Shaping a nanobody against a Brenneria YdhR family protein

The starting design is a 118-residue nanobody, modelled against a YdhR family protein from Brenneria. All the structures here are predictions, and the effect of each swap is inferred from how a computer model rates the interface, with nothing measured.

Target sequence: MAYLLQVTYRPSARQLGSTRAETFQLAQKINKIDGLIAKIWMSDPQAGLRGGTYLFDDRAHAEAWRDEVMRARTEEGATDMQAHIFEVLDDFTALTWNTPRSWVK

Starting nanobody: QVKLEESGGGLVQAGGSLRLSCAASGRTLSLADAGWFRQTPGKERELVAAIELETGDTHYADSVKGRFTISRDNAKSTVYLQMNSLKPEDTAVYYCAAQENGWYFEYWGPGTQVTVSS

A model of the two together, with the target as the first chain:
């Protein structure tokens, strides 16, 4: 059974000053997190929000990352941090899983 | 796509002022933030100032607070950096940058040299 961690926050000005290379380095570190299956990187700049939706192989890994990301983003100055963990309904999720065409180029 | 181009750089005496302009062209309505970065040889590019284009909210590096002012004119798709009380340590290439993705600045100008002499 997979678990989904959804994290949203208002980024700080320091976070918004990131370069592509710094963001790529962050993505490389995130890709090495124990139990991570995927991260969907999310942004609504008009609303001043960003975050990630993470898929994990078990709840303990999702909880460990929730605690670390809440700490890390807060230390970077983010506000309005929200985090929620959901059980994934595997059968319906698998049935409705499609890769965006723009990702295969 | 978005293209950015800086103007207004040059040589100025310490204590003087310069105003940099950044003109954006292309799909500019999708932009969320704009900013100015600077880089000296051998050092990493650093954020100088940023502005949220919708709200006008601003942010400044500590080293320039009170001396530099970022502003925008959304009708002209232009962002400005007013630099007052310039110091020799402000000498750098200044880059205009913009983002639409909310994670990193994706669009960059070619840069303009600012040189502050003693």
């Amino acid at each position: 059974m997979a678990y989904l961690l959804q994290v949203t926050y208002r980024p700080s000005a320091r976070q918004l000053g990131s370069t592509r290379a710094e963001t790529f380095q962050l993505a490389q570190k995130i890709n090495k997190i124990d139990g991570l299956i995927a991260k969907i990187w999310m942004s609504d700049p008009q609303a001043g929000l960003r975050g990630g939706t993470y898929l994990f192989d078990d709840r303990a890994h999702a909880e460990a990352w929730r605690d670390e990301v809440m700490r890390a983003r807060t230390e970077e100055g983010a506000t309005d941090m929200q985090a929620h963990i959901f059980e994934v309904l595997d059968d319906f999720t698998a049935l409705t899983w499609n890769t965006p065409r723009s990702w295969v180029k | 796509q978005v293209k950015l181009e800086e103007s207004g750089g040059g040589l100025v005496q310490a204590g003087g002022s310069l105003r940099l302009s950044c003109a954006a062209s292309g799909r500019t309505l999708s932009l969320a933030d704009a900013g100015w970065f600077r880089q000296t040889p051998g050092k990493e590019r650093e954020l100088v100032a940023a502005i949220e284009l919708e709200t006008g909210d601003t942010h400044y590096a500590d080293s320039v607070k009170g001396r530099f002012t970022i502003s925008r004119d959304n009708a002209k798709s232009t962002v400005y950096l007013q630099m007052n009380s310039l110091k020799p340590e402000d000498t750098a290439v200044y880059y205009c940058a913009a983002q639409e993705n909310g994670w990193y600045f994706e669009y960059w100008g070619p840069g303009t040299q600012v040189t502050v002499s003693s």

Residues are numbered sequentially along each chain, not by an antibody scheme. The nanobody sits mainly on its CDR3 loop. Asn101, Gly102 and Trp103 meet target strands around Trp41 to Ser43, Arg50 and Gly51, while Tyr104 and Phe105 lie along the target's loop and short helices from Leu16 to Thr23. Each mutant is made from, and compared with, the best design so far, called the parent.

What happens with Leu31 to Phe, Glu52 to Gly and Tyr104 to Arg? Leu31 in CDR1 grazes target Gln46, Glu52 in CDR2 has no lasting partner, and Tyr104 rests on target Thr19, Arg20 and Thr23. Predicted binding is much weaker, and the mutant cannot be placed reliably. Trading a ring for a positive charge beside target Arg20 may be costly, though the other swaps could share the blame.

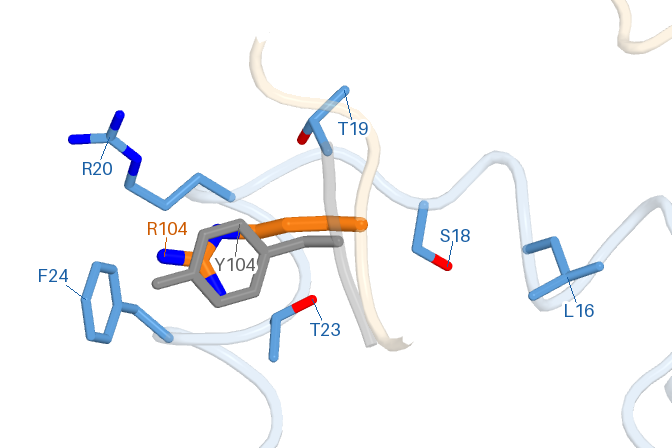
Tyr104 to Arg near target Thr19, Arg20 and Thr23, with the old side chain gray, the new one orange and target residues blue. Each close-up shows one of several predicted models, with close polar atoms joined by dashes; some don't hold up in repeat predictions, and the text doesn't count them.

How about Ala32 to Phe, Asn101 to Met and Gly102 to Gln? Ala32 in CDR1 touches target Pro45, while the backbones of Asn101 and Gly102 hydrogen bond to target Ser43 and Arg50, respectively. This mutant ranks far lower and has no convincing pose. Backbone bonds need a close approach, which bulkier side chains may obstruct.

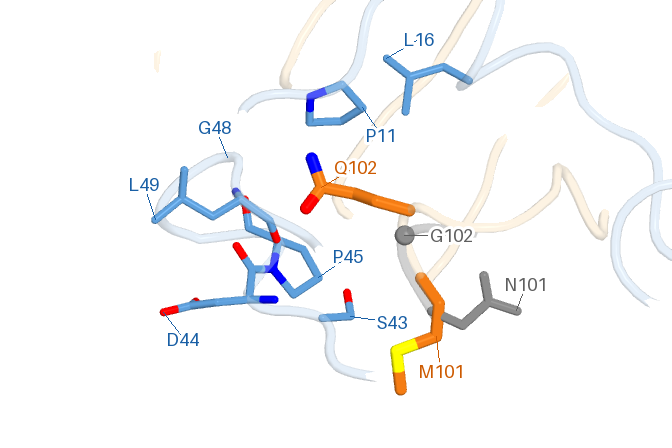
Gly102 to Gln and Asn101 to Met near target Leu16, Ser43 and Pro45.

What do Leu31 to Met and Gly102 to Ser do? Leu31 only brushes target Gln46, and Gly102 bonds to target Arg50. The mutant is predicted to bind more weakly, and its placement is uncertain. Glycine fits tight spaces and unusual backbone angles, so even serine may be too much here, although it is not tested alone.

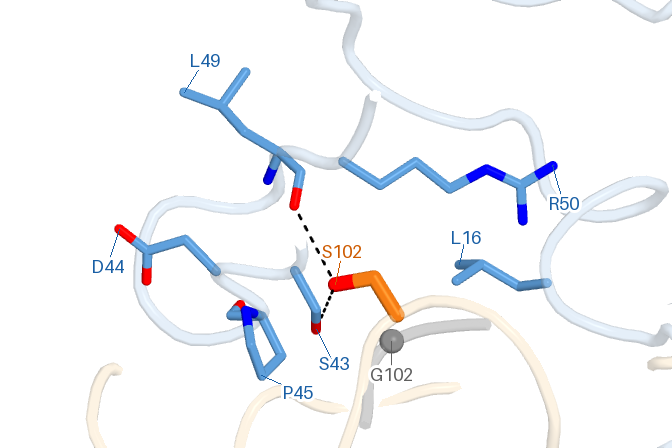
Gly102 to Ser near target Ser43, Pro45 and Arg50.

What follows from Glu54 to Ser and Tyr104 to Phe? Glu54 in CDR2 skims target Gln46, and Tyr104 covers target Thr19, Arg20 and Thr23. Predicted binding is about the same, so the parent stays. Ser54 finds no regular partner, and Phe104 keeps the same neighbours, suggesting that the tyrosine hydroxyl is dispensable.

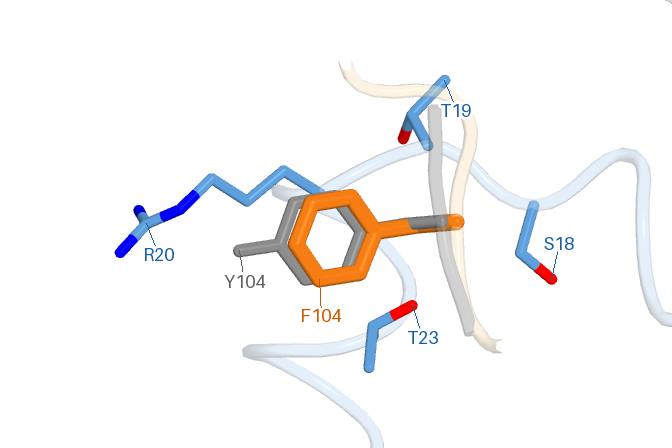
Tyr104 to Phe beside target Ser18, Thr19, Arg20 and Thr23.

How does a mutant with His59 to Phe, Gln99 to Leu and Trp103 to Gln fare? His59 in CDR2 leans on target Ala13, and Gln99 in CDR3 grazes target Leu16. Trp103 lies against target Trp41, Arg50 and Gly51 and hydrogen bonds to the backbone of target Met42. The mutant ranks far lower, with no dependable pose. Losing the broad indole ring is a plausible cause, since glutamine can offer a hydrogen bond but little flat surface.

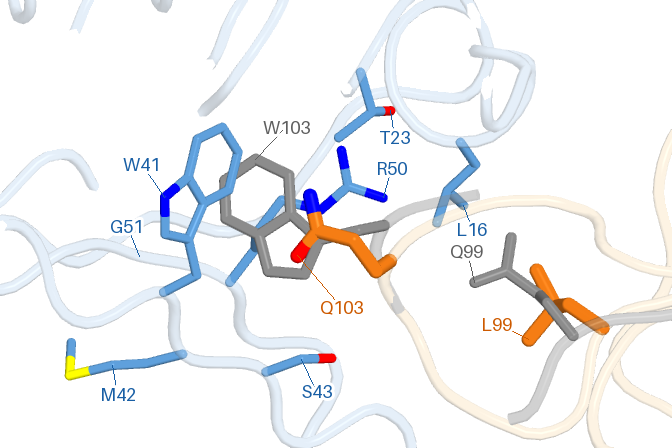
Trp103 to Gln and Gln99 to Leu near target Leu16, Trp41, Met42 and Arg50.

What comes of Glu52 to Phe, Thr55 to Ala and Tyr104 to Phe? Neither CDR2 residue holds a contact, and Tyr104 still lies on target Thr19, Arg20 and Thr23. Predicted binding is stronger, and this mutant becomes the parent. Phe52 settles on target Ala13 and Leu16, Phe104 adds target Ser18, and Ala55 stays free. Binder Leu53 takes over from Ala32 on target Pro45, and Glu54 forms a salt bridge with target Arg10. Replacing an idle charge with a ring on a nonpolar patch probably helps, but no swap can be credited alone.

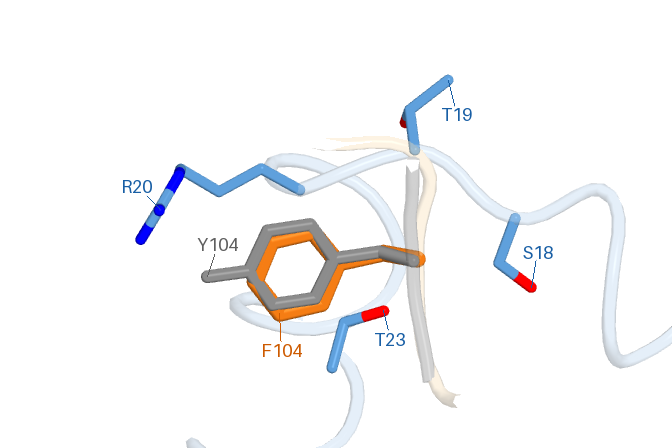
Tyr104 to Phe alongside target Ser18, Thr19, Arg20 and Thr23.

What about Ala32 to Lys by itself? In this parent, Ala32 has no lasting contact with the target. The mutant is predicted to bind more tightly and is carried forward. Lys32 has no partner either, but framework residues Phe37 and Trp108 now meet target Thr19, while the new Leu53 and Glu54 contacts disappear. The effect seems indirect, and the contacts do not explain it.

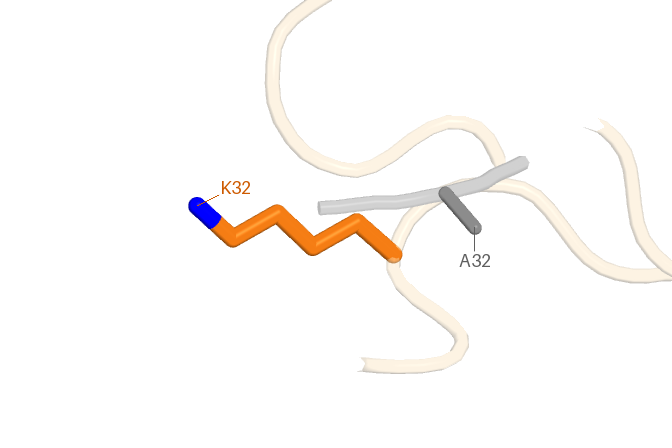
Ala32 to Lys, with no target residue near enough to draw.

What is the effect of Asp57 to Arg with Asn101 to Asp? Asp57 in CDR2 brushes target Ala13, and the Asn101 backbone bonds to target Ser43. Predicted binding is much weaker, and no clear pose emerges. Both swaps alter charge at the interface, and their effects cannot be separated.

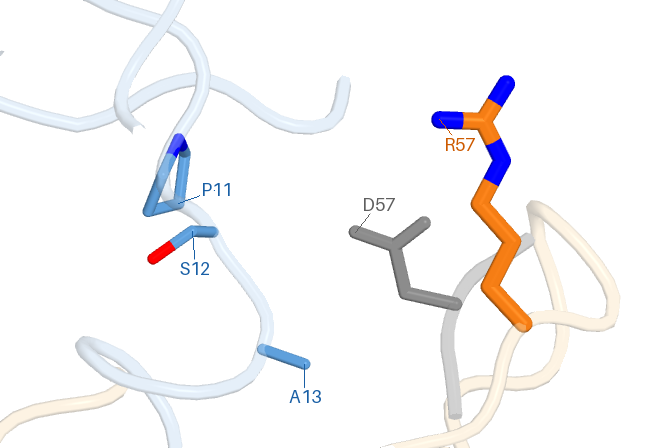
Asp57 to Arg near target Pro11, Ser12 and Ala13.

How do Phe52 to Leu, Glu54 to Lys and Asp57 to Tyr play out? Phe52 covers target Ala13 and Leu16, while Glu54 and Asp57 lightly touch target Pro45 and Ala13, respectively. The mutant ranks far lower. Leu52 lands on target Pro45 and Gln46, Lys54 and Tyr57 just reach target Gln46 and Arg10, and the framework leaves target Thr19. The nanobody appears to have shifted, perhaps for want of the ring at 52.

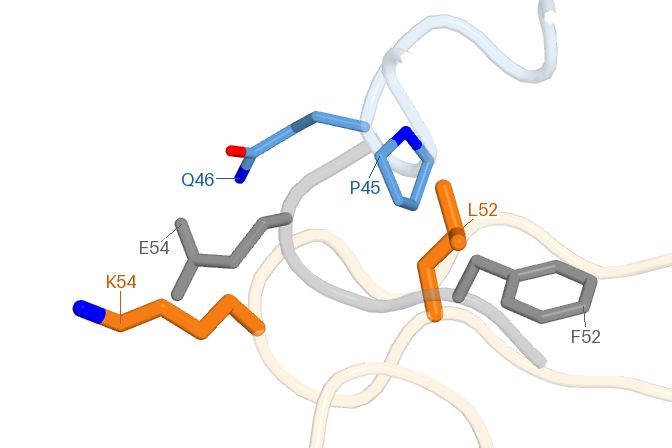
Phe52 to Leu and Glu54 to Lys near target Pro45 and Gln46.

And Glu106 to Asp? This CDR3 glutamate has no regular partner on the target. Predicted binding is much weaker, even though Asp106 forms a salt bridge with target Arg20. Phe37 and Trp108 leave target Thr19, Phe37 moves to target Gly17, and Lys32 meets target Pro45. Framework Glu44 also ends up near target Glu22, a like charge. The shorter acid may gain its bridge at the price of a poorer overall fit.

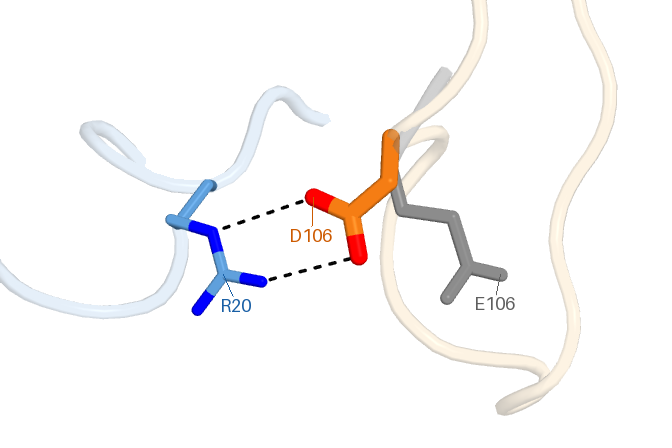
Glu106 to Asp beside target Arg20.

Where do His59 to Glu and Phe105 to Lys lead? His59 touches target Ala13, and Phe105 rests on target Gly17 while sharing a backbone hydrogen bond with target Ser18. The mutant is predicted to bind far more weakly and cannot be positioned with confidence. Both swaps put charges against small nonpolar residues, which likely cannot repay the cost of shedding water.

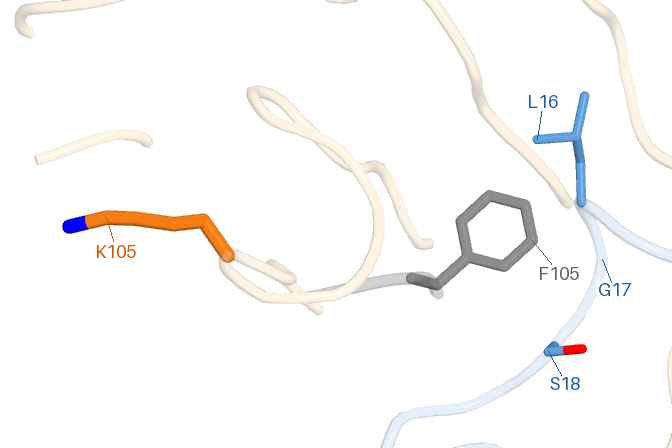
Phe105 to Lys near target Leu16, Gly17 and Ser18.

What happens with Phe104 to Ser and Phe105 to Leu? Phe104 spans target Ser18, Thr19, Arg20 and Thr23, and Phe105 holds target Gly17 and Ser18. This mutant ranks far lower. Leu105 keeps its predecessor's contacts, but Ser104 reaches only target Arg20. Contacts shift elsewhere too, and Gln99 loses a hydrogen bond to the backbone of target Leu16. The lost coverage points toward position 104, without clearing the leucine.

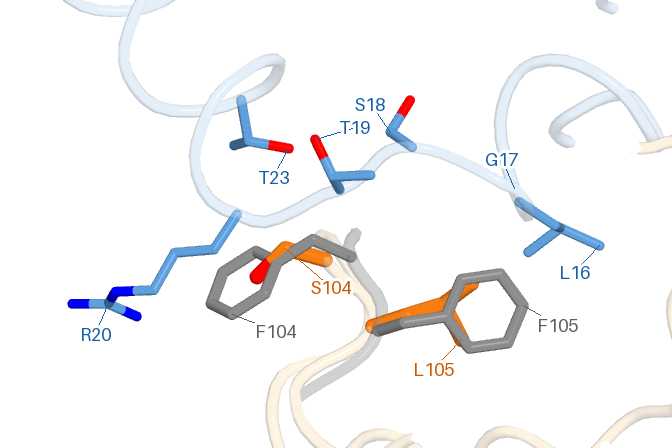
Phe104 to Ser and Phe105 to Leu along target Gly17, Ser18, Arg20 and Thr23.

What about Asp57 to Tyr, Gly102 to Ala and Phe104 to Ile? Asp57 skims target Ala13, Gly102 bonds to target Arg50, and Phe104 lies between target Ser18 and Thr23. Predicted binding is much weaker, with no trustworthy pose. A methyl group may crowd position 102, and branched isoleucine may be a poor substitute for a flat ring, but neither is isolated.

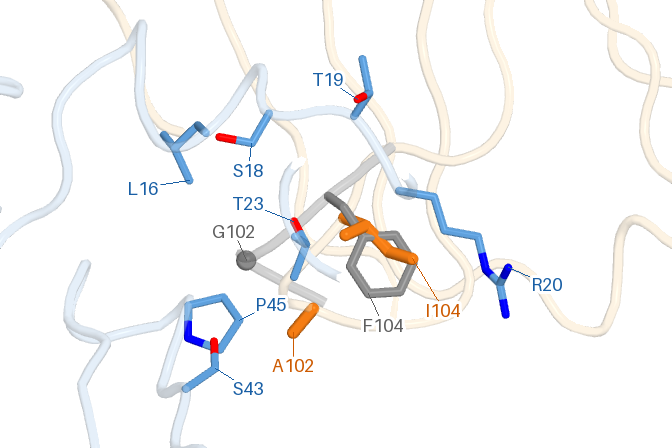
Phe104 to Ile and Gly102 to Ala near target Thr19, Arg20, Thr23 and Ser43.

How do Ala34 to Met and Asn101 to Asp fare? Ala34 in CDR1 makes no lasting target contact, and Asn101 bonds to target Ser43. The mutant ranks far lower, and its position is unresolved. Methionine might crowd the nanobody's own loops, or the new charge might not suit these surroundings.

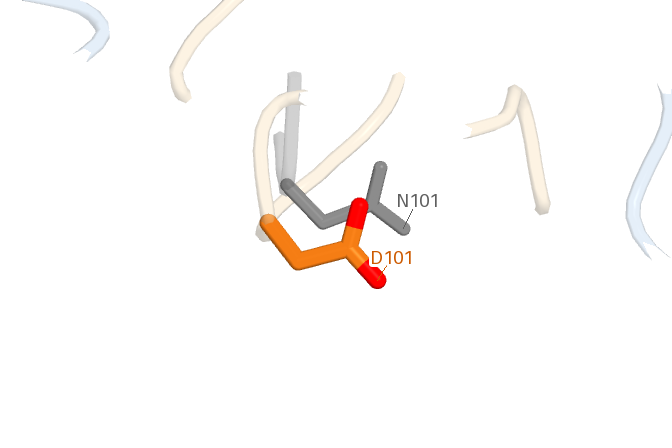
Asn101 to Asp, with no target residue within drawing range.

What do Ala55 to Arg, Asp57 to Ile and Asn101 to Asp do together? Ala55 is free, Asp57 grazes target Ala13, and Asn101 has its bond to target Ser43. Predicted binding is essentially unchanged, and the parent is kept. Arg55 lies against target Pro11, Leu16 and Pro45 and hydrogen bonds to target Ser43 and the Leu49 backbone. Ile57 brushes target Pro11 and Leu16, and Asp101 only skims target Ser43. Arginine may be making up for the lost bond, so Asp101 is tolerable in some company.

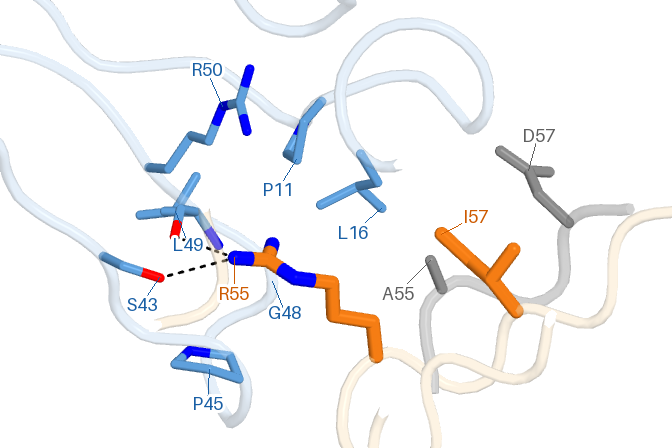
Ala55 to Arg and Asp57 to Ile near target Pro11, Leu16, Ser43 and Pro45.

What comes of Glu54 to Ser with Asp57 to Ile? These acids make only glancing contact, with target Pro45 and Ala13, respectively. The mutant is predicted to bind more tightly and becomes the parent. Ser54 sits against target Gln46 and Ile57 against target Ser12 and Ala13, where Phe52 gives up its Ala13 contact. Uncharged side chains probably nestle more easily on these uncharged surfaces. Each swap has appeared in a neutral mutant, so the credit stays with the pair.

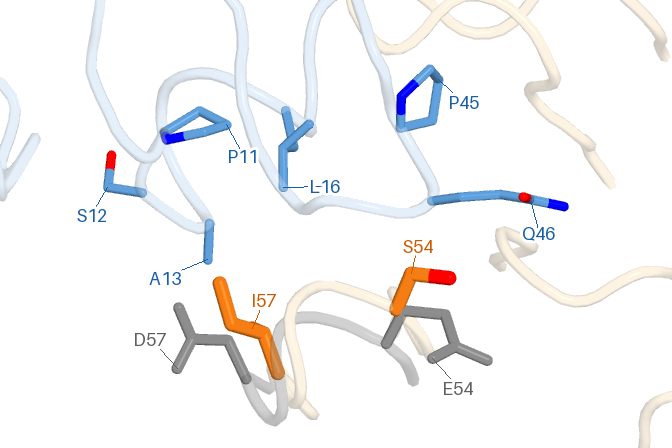
Asp57 to Ile and Glu54 to Ser near target Ser12, Ala13 and Gln46.

What does Trp103 to Ile do alone? The tryptophan lies on target Trp41, Arg50 and Gly51 and bonds to the backbone of target Met42. Predicted binding is much weaker. Ile103 makes just a backbone hydrogen bond to target Arg50, and Asn101 and Gly102 lose their bonds to the target. Isoleucine has neither the indole's breadth nor its side-chain NH, which suggests that tryptophan anchors this part of the loop.

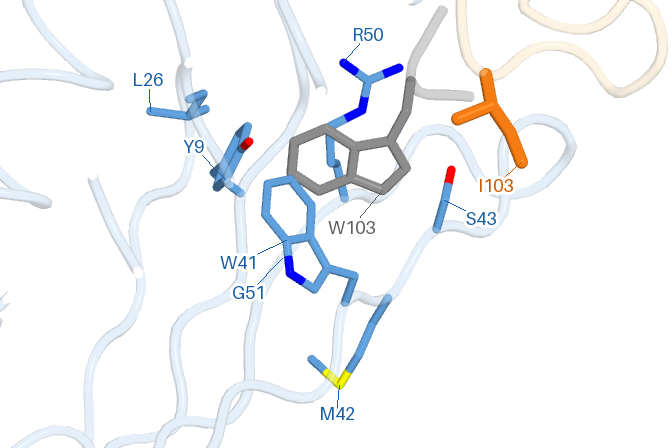
Trp103 to Ile near target Trp41, Met42, Arg50 and Gly51.

The best design overall carries Ala32 to Lys, Glu52 to Phe, Glu54 to Ser, Thr55 to Ala, Asp57 to Ile and Tyr104 to Phe. It ranks far higher than the start, and its interface is modelled with confidence.

Final nanobody: QVKLEESGGGLVQAGGSLRLSCAASGRTLSLKDAGWFRQTPGKERELVAAIFLSAGITHYADSVKGRFTISRDNAKSTVYLQMNSLKPEDTAVYYCAAQENGWFFEYWGPGTQVTVSS

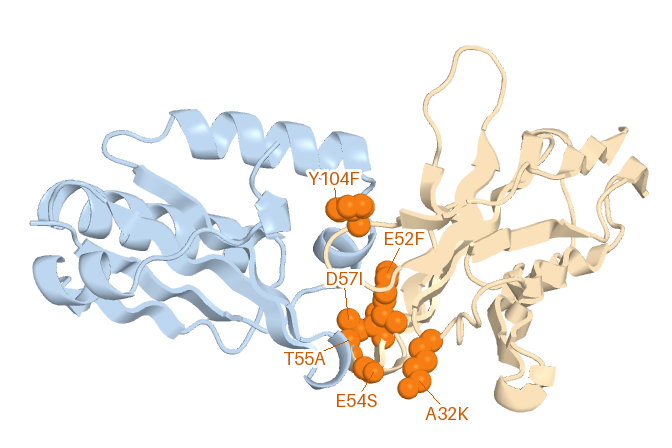
The final complex, with the target pale blue, the nanobody pale orange and side chains that differ from the start as orange spheres.

So what does this target want from a binder? The predictions favor a CDR3 with tryptophan at 103 against target Trp41 and Arg50, an aromatic ring at 104 over target Ser18 to Thr23, and Phe105 on target Gly17. They favor keeping Gly102 and, less strictly, Asn101 for backbone bonds to the target strands, along with Gln99 bonded to the backbone of target Leu16. In CDR2 they lean toward uncharged residues: Phe52 on target Leu16, Ser54 at target Gln46, and Ile57 and His59 at target Ala13. Lys32 helps for unclear reasons, and the best designs rest framework Phe37 and Trp108 on target Thr19.

The predictions argue against replacing Trp103 or shortening Glu106, even for a salt bridge. Less firmly, since those swaps come in groups, they disfavor any side chain at 102, a nonaromatic residue at 104, and charges at 59 and 105.